A binder for this site on a germin-like protein from flowering plants (Mesangiospermae) had to cover a largely hydrophobic stretch of β-strands while accommodating the polar side chains and backbone groups among them. Burying nonpolar surface pays only when the shapes match, and any polar group stripped of its water needs a new partner.

The target sequence: MRGLVANSTNPPNFKVTKATMAEFPALNGQSVSMAFLQFPAGGVNPPHIHPRSAELLFLVEGCMEVGFVDTANKLYTQTLQVGDMFVFPKGLVHYQYNADVSEQATAISAFGSANAGAVPTPVTLFATGIDDEILAKSFKTDVATIQKIKAGLAVKP

The starting minibinder, 94 residues long: GKGKSEFDLANGNMELTNDFKLKKGRTLYALLKMKRIEKDGKDLYILTLIFKDDRGNTKTKILKIKDKNEAARELMAMAAEFIFNIAQYYAQSQ

The two are predicted to dock like this:
């Protein structure tokens, strides 16, 4: 699954080019895959989960702010420089963000699975048909606010 | 850094390169590339890995692979090698 959530004709979009078993069928049965991540200035890979593997990210170009949340709801963050590596534990919500105002960032991620999967948290919660009232109660807010969030995430590339 | 990142894996092409600023003024140029060439109705995948430091040391690895699936597996191995060597250069620049 691609991590793209953006319109291809407008502001800087995060782009993932995956080398998984879906792109290379010969990887089926191999316990590895990779992704190339490209972040224009201001680009974000929004909070998401890889259910079947940890992710090792290596920053090749630029600067990147990263984070993940553990099972005790503790946020771990770091600013990465070129040459830094960072591990996102399996199954934890995490994100990457290029806060630079002008420069792109590029990373390689490796996974210990031929298909690590991806669960993009904003889309999964707000663009899959979960009832407004369930979400409003869960987020301790009103239905109007939930509908506004859903409308924002319904825009397709 | 004038990095370049271009990825078109569906057509057998990619290029990832940058100039890395290591510790104590040291520098490293690194390139990971795959290029598909069609000749006489057959594909050839050329995979290239290059490291050049500021002291004149160079590492070069070139693989020429006809099979698309083998090229993909080797690209993954070379991507790991790309990362590992850069990390080693950072460690050695201390």
């Amino acid at each position: 699954m691609r991590g793209l959530v953006a319109n291809s004709t407008n502001p800087p979009n995060f782009k993932v080019t995956k080398a998984t078993m879906a792109e290379f069928p010969a990887l089926n049965g191999q316990s590895v895959s990779m992704a190339f991540l490209q972040f224009p200035a201001g680009g974000v890979n929004p909070p998401h989960i890889h259910p079947r593997s940890a992710e090792l990210l290596f920053l090749v170009e630029g600067c990147m702010e990263v984070g993940f949340v553990d099972t005790a709801n503790k946020l771990y963050t770091q600013t990465l420089q070129v040459g830094d590596m960072f591990v996102f534990p399996k199954g934890l919500v995490h994100y990457q963000y290029n806060a630079d105002v002008s420069e792109q960032a590029t990373a390689i991620s490796a996974f210990g699975s031929a298909n690590a999967g991806a669960v993009p948290t904003p889309v999964t919660l707000f663009a899959t048909g979960i009832d407004d009232e369930i979400l409003a109660k869960s987020f301790k807010t009103d239905v109007a606010t939930i509908q506004k969030i859903k409308a924002g995430l319904a825009v397709k590339p | 850094g004038k990095g370049k990142s271009e990825f078109d894996l569906a057509n057998g092409n990619m290029e990832l390169t940058n100039d890395f600023k290591l510790k104590k003024g040291r520098t490293l140029y690194a390139l990971l590339k795959m290029k598909r060439i069609e000749k006489d109705g057959k594909d050839l995948y050329i995979l290239t890995l290059i490291f050049k430091d500021d002291r004149g040391n160079t590492k070069t690895k070139i693989l020429k692979i006809k099979d698309k699936n083998e090229a993909a597996r080797e690209l993954m191995a070379m991507a790991a090698e790309f990362i590992f060597n850069i990390a080693q250069y950072y460690a050695q620049s201390q």

The binder met the site mainly through two strands and a helix. Each candidate was made from the working design, meaning the best one up to that point, and compared with it. All gains, losses and neutral results below were computational estimates rather than measurements, as were the structures.

## Candidate 1: F20I

F20I, in the binder's second strand, gave a poorer predicted binder. Phe20 had rested against target Val60 and Val82, whereas the isoleucine variant could not be placed reliably on the target. Isoleucine is also hydrophobic, but its shorter, branched side chain probably could not stand in for a flat ring. The starting sequence remained the working design.

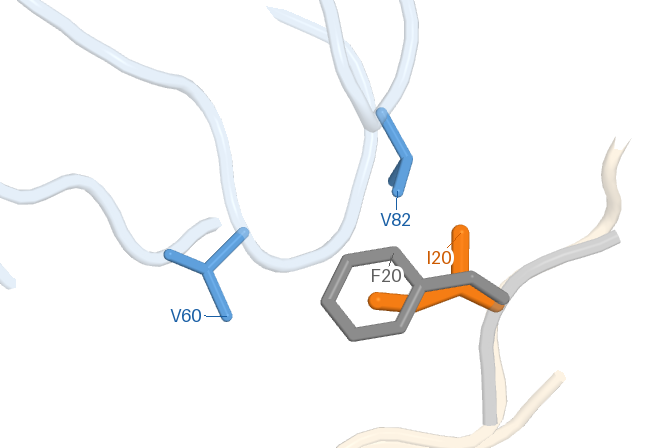
F20I overlaid on the earlier design's pose, with the old side chain in gray, the new one in orange and target Val60 and Val82 in blue. Throughout, dashed lines are the polar contacts of just the one model drawn; some don't hold up in repeat predictions, and the text doesn't count them.

## Candidate 2: Y90R

Y90R, in the binder's helix, produced a large predicted gain. Tyr90 had hydrogen-bonded to the backbone of target Val82 and lain against Val82 and Gly83. Arg90 kept the Gly83 contact, moved the hydrogen bond to that residue's backbone and formed a salt bridge with target Asp84.

The charge pair was the likeliest source of the gain, since arginine can donate to a backbone carbonyl while also engaging a carboxylate. Elsewhere, binder Phe20 picked up target Phe58 and Gly83, binder Ser5 gained a hydrogen bond to target Gln104, and binder Gly3 lost its backbone hydrogen bond to target Glu61. Y90R was carried forward.

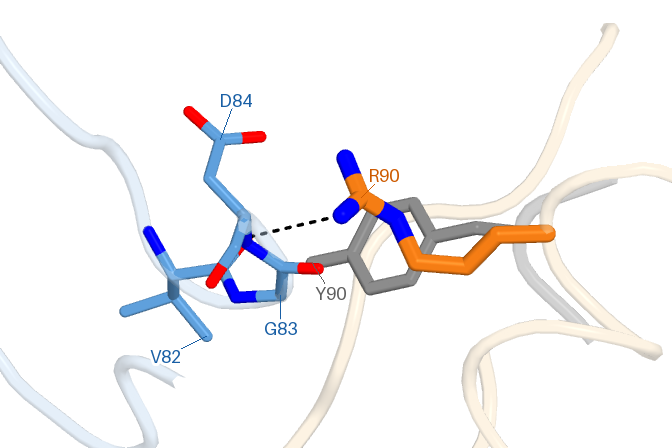
Y90R beside target Val82, Gly83 and Asp84.

## Candidate 3: N18R

With N18R, in the second strand, the candidate came out far behind in the prediction and was dropped. Binder Asn18 had made a hydrogen bond to the backbone of target Val60. No dependable arrangement emerged for the mutant, but a backbone partner has little freedom to move, and arginine was plausibly too long to meet it as the short amide had.

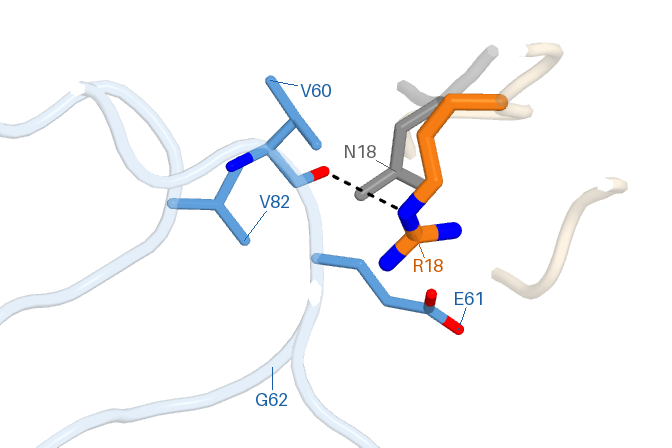
N18R with target Val60, Glu61, Gly62 and Val82.

## Candidate 4: R90S

The predicted effect of R90S was strongly negative. Serine held no lasting contact with the target, so the salt bridge to Asp84 disappeared along with the hydrogen bond and packing at Gly83. A hydroxyl can donate a hydrogen bond, but this one was apparently too close to the binder's helix to reach a partner. Arg90 stayed.

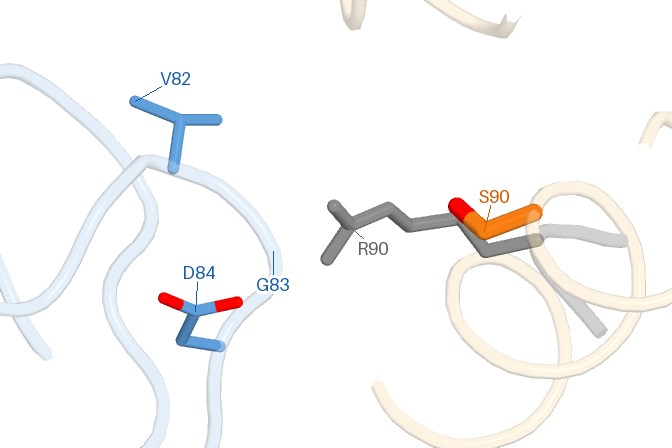
R90S near target Val82, Gly83 and Asp84.

## Candidate 5: A79T

A79T, in the helix, left the prediction essentially unchanged. Ala79 had touched target Met34, and threonine extended that contact to Phe36 and Ile108. The backbone hydrogen bond from binder Gly3 to target Glu61 also returned.

The extra contacts brought no net benefit, perhaps because threonine favors helices less than alanine does and put a hydroxyl in nonpolar surroundings. The mutation was not kept.

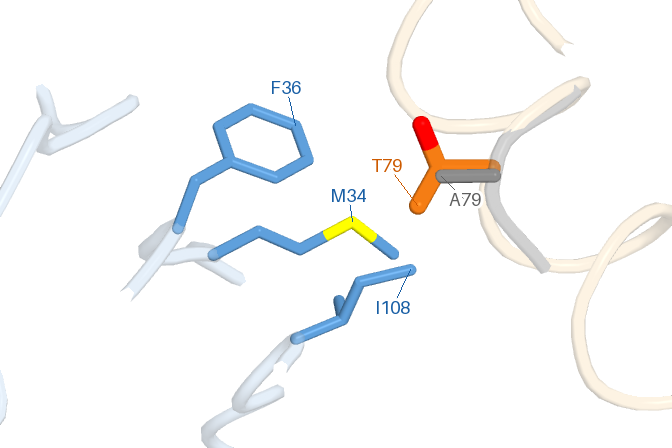
A79T with target Met34, Phe36 and Ile108.

## Candidate 6: I86L

I86L, also in the helix, made a much poorer predicted binder. Ile86 had sat against target Phe58, and with leucine the placement of the binder became uncertain. These side chains are isomers, so the position of the branch may have mattered, although the contacts did not explain a loss this large. The working design kept Ile86.

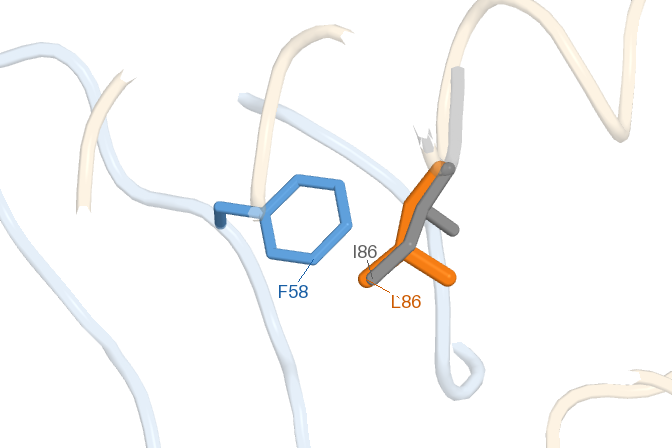
I86L next to target Phe58.

## Candidate 7: M14K/F20V/R73Y

M14K/F20V/R73Y combined two second-strand mutations with one in the helix, for a large predicted loss. Binder Met14 had contacted target Phe36, and binder Phe20 had covered target Phe58, Val60, Val82 and Gly83. Binder Arg73 had only grazed target Ala26 and Leu27.

The mutant complex was too uncertain to read contacts from. Placing a charge beside a hydrophobic patch and shrinking an aromatic side chain were both plausible costs, but the loss could not be assigned to any single mutation. All three were discarded.

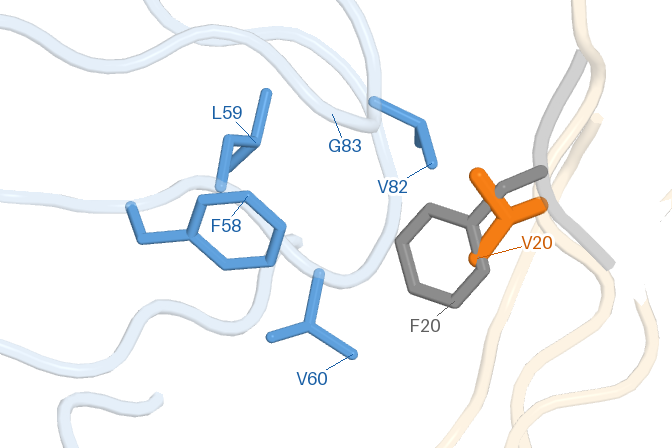
F20V overlaid on the earlier design's pose, with target Phe58, Leu59, Val60, Val82 and Gly83.

## Candidate 8: M76V

M76V came out about level in the prediction. From the binder's helix, Met76 had reached target Ala19, Leu27, Ser33 and Met34, while valine touched only Met34. The wider reach of methionine therefore seemed to add little, possibly because ordering a flexible chain offsets some of what its burial earns. The working design was unchanged.

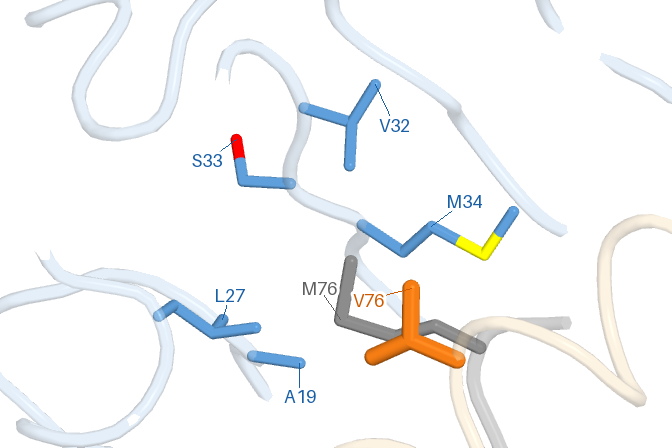
M76V with target Ala19, Leu27, Val32, Ser33 and Met34.

## Candidate 9: F20I

F20I, this time in the design carrying Arg90, had a strongly negative predicted effect. The phenylalanine ring now spanned target Phe58 and Gly83 as well as Val60 and Val82, and the isoleucine variant again lacked a trustworthy binding mode. That broader footprint may explain why the penalty exceeded the one in candidate 1. Phe20 was retained.

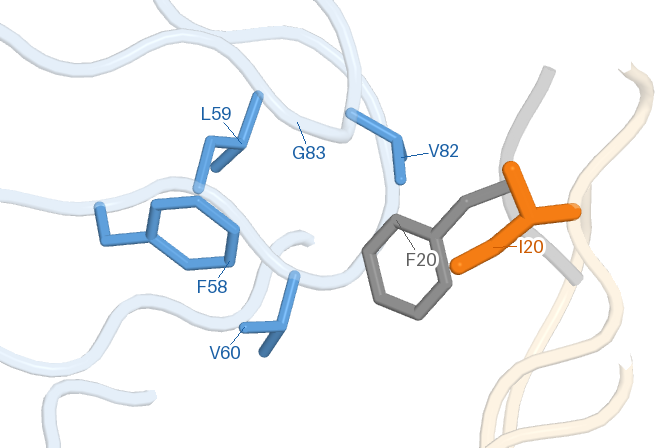
F20I with target Phe58, Leu59, Val60, Val82 and Gly83.

## Candidate 10: N18Y

N18Y fell far behind the working design in the prediction and was set aside. It removed the amide that had bonded to the backbone of target Val60, and no reliable model showed what the tyrosine did instead. Arginine and tyrosine differ in charge, but both are much larger than asparagine, which suggested that this spot needed a compact hydrogen-bonding group.

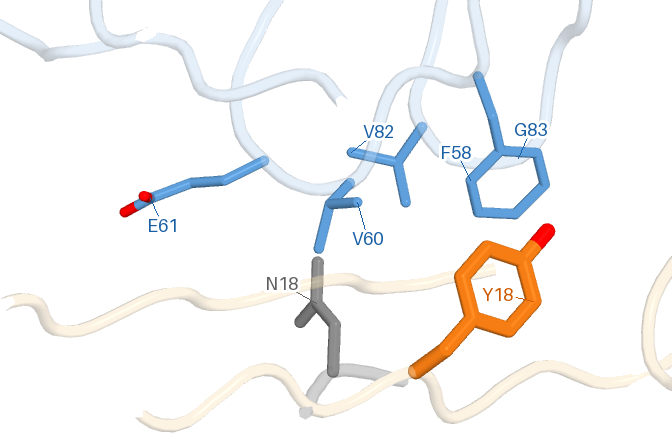
N18Y among target Phe58, Val60, Glu61, Val82 and Gly83.

## Candidate 11: F20L

A large predicted loss followed from F20L. The ring that had covered target Phe58, Val60, Val82 and Gly83 was gone, and the binder could not be positioned with confidence. Leucine lacks the β-branch of isoleucine and valine, so that feature alone could not account for the results here. What all three lacked was phenylalanine's broad aromatic face, the more likely requirement. Phe20 stayed in place.

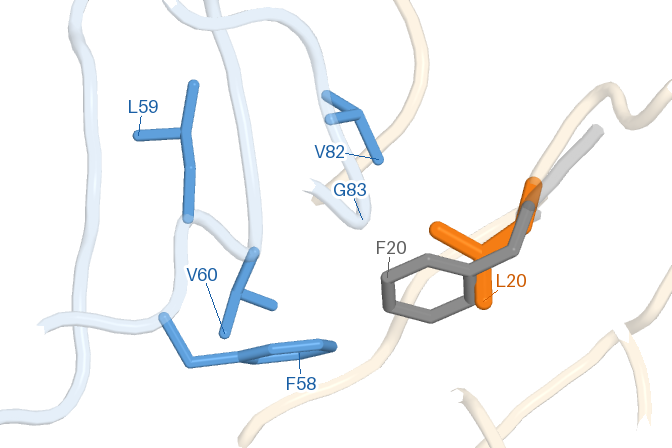
F20L overlaid on the earlier design's pose, with target Phe58, Leu59, Val60, Val82 and Gly83.

## Candidate 12: L9T

L9T, in the loop between the binder's first two strands, was neutral in the prediction. Leu9 had contacted target Thr17 and Phe36, and threonine kept only Thr17. Meanwhile binder Leu75 and Ala79 came into contact with target Phe36, which may have compensated for the smaller side chain. The mutation was not adopted.

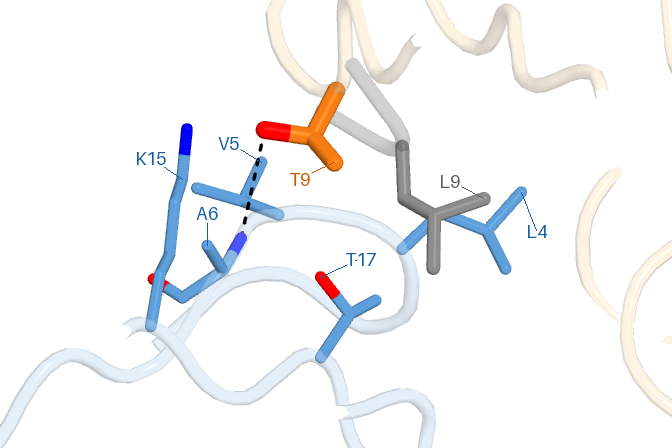
L9T with the old binder overlaid on the new pose, showing target Leu4, Val5, Ala6, Lys15 and Thr17.

## Candidate 13: L9F

L9F made neither a better nor a poorer predicted binder. Phenylalanine lay against target Thr17 and Phe36, just as leucine had. With a small polar residue and a large aromatic one both tolerated, this loop position appeared to place few demands on its side chain. Leu9 remained.

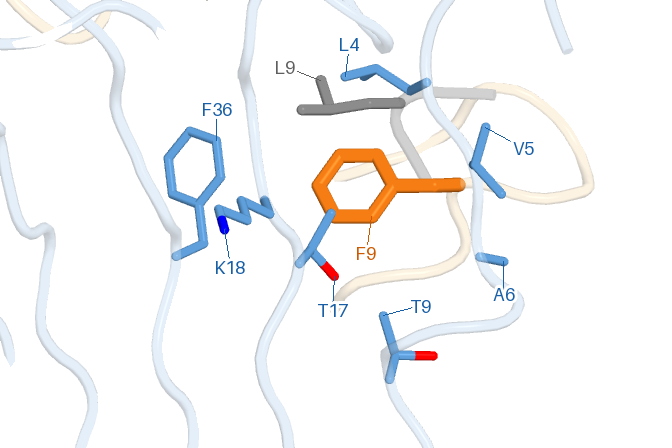
L9F with nearby target residues, including Thr17, Lys18 and Phe36.

## Candidate 14: F7I

F7I, in the first strand, gave a better predicted binder. Phe7 had contacted target Thr17, Phe36, Gln38 and Thr106. Isoleucine kept all but Thr106, and binder Leu16 lost its contact with target Val60.

The contacts alone did not explain the gain. Isoleucine's preference for β-strands may have helped, or its shape may have fitted this partly polar patch more easily. The same substitution had been a predicted loss at binder position 20, so its value depended on the surroundings. F7I joined the working design.

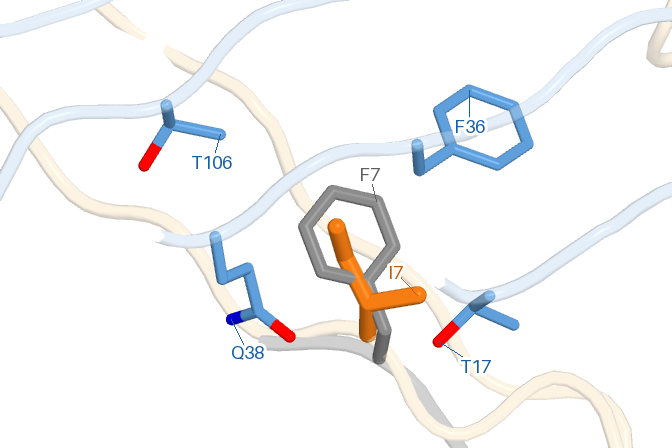
F7I with target Thr17, Phe36, Gln38 and Thr106.

## Candidate 15: K4R/A80W/F84T

K4R/A80W/F84T came out ahead in the prediction. In the first strand, Arg4 only brushed target Glu61, as Lys4 had. In the helix, Ala80 had scarcely reached target Met34, whereas Trp80 settled against both Met34 and Leu56. Binder Phe84 had previously covered that leucine, and Thr84 made no persistent target contact. Binder Met76 also gained contact with target Ala19.

Coverage of target Leu56 thus moved one helical turn, to a large ring that could also lie against the methionine. That was a plausible source of the gain, but none of the mutations was tested alone. All three were carried forward.

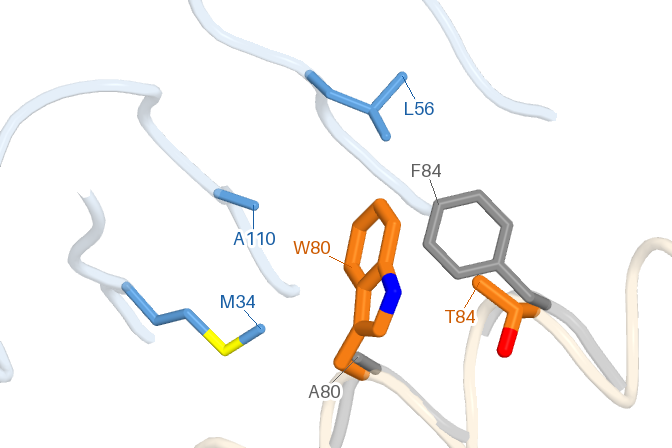
A80W/F84T with target Met34, Leu56 and Ala110.

## Candidate 16: R90V

For R90V the predicted effect was negative. Valine kept none of arginine's interactions with target Gly83 and Asp84 and found no stable replacement. The binder also shifted on the target, and its Ala72 lost contact with target Phe24. As with serine, a short uncharged side chain seemed unable to bridge the gap, and Arg90 was kept.

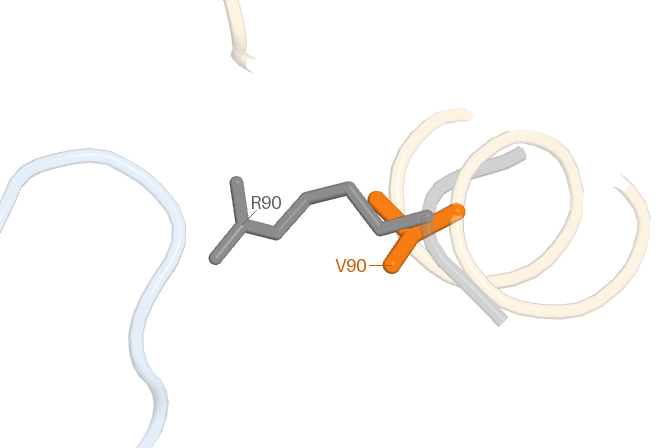
R90V with the old binder overlaid on the new pose and no target residue close enough to be drawn.

## The resulting design

Candidate 15 was the best overall, carrying K4R/F7I/A80W/F84T/Y90R. It was a far better predicted binder than the starting sequence, and its interface was modelled with confidence.

Its sequence: GKGRSEIDLANGNMELTNDFKLKKGRTLYALLKMKRIEKDGKDLYILTLIFKDDRGNTKTKILKIKDKNEAARELMAMAWEFITNIAQYRAQSQ

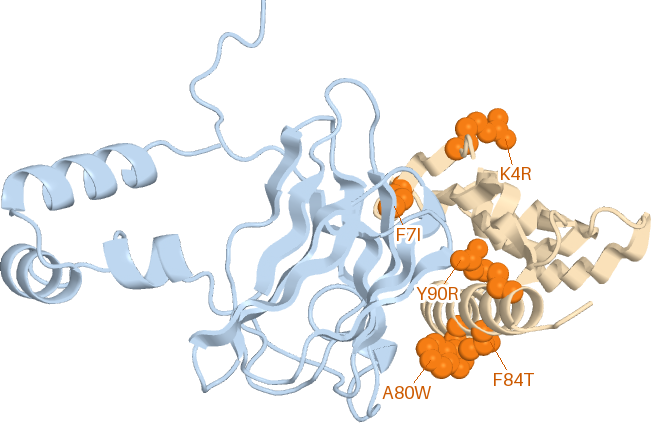
The whole final complex, with the target in pale blue, the binder in pale orange and the side chains that differ from the start as orange spheres.

## What the predictions favored

The predictions favored closely fitted hydrophobic side chains around target Phe58 and Val60, especially an aromatic ring at binder position 20 and isoleucine at 86. Binder Phe82 and Ile83 also packed in this region but were never varied. Alongside them, the preferred polar residues were a compact asparagine at 18, bonded to the backbone of target Val60, and a long, positively charged arginine at 90, reaching target Gly83 and Asp84.

Isoleucine was preferred to phenylalanine at binder position 7. Tryptophan at 80, over target Met34 and Leu56, was favored in combination with Arg4 and Thr84. Binder positions 9, 76 and 79 tolerated the substitutions tried, with no predicted benefit. The changes to avoid were aliphatic replacements at 20, bulky residues at 18, short uncharged ones at 90, and even the conservative swap to leucine at 86.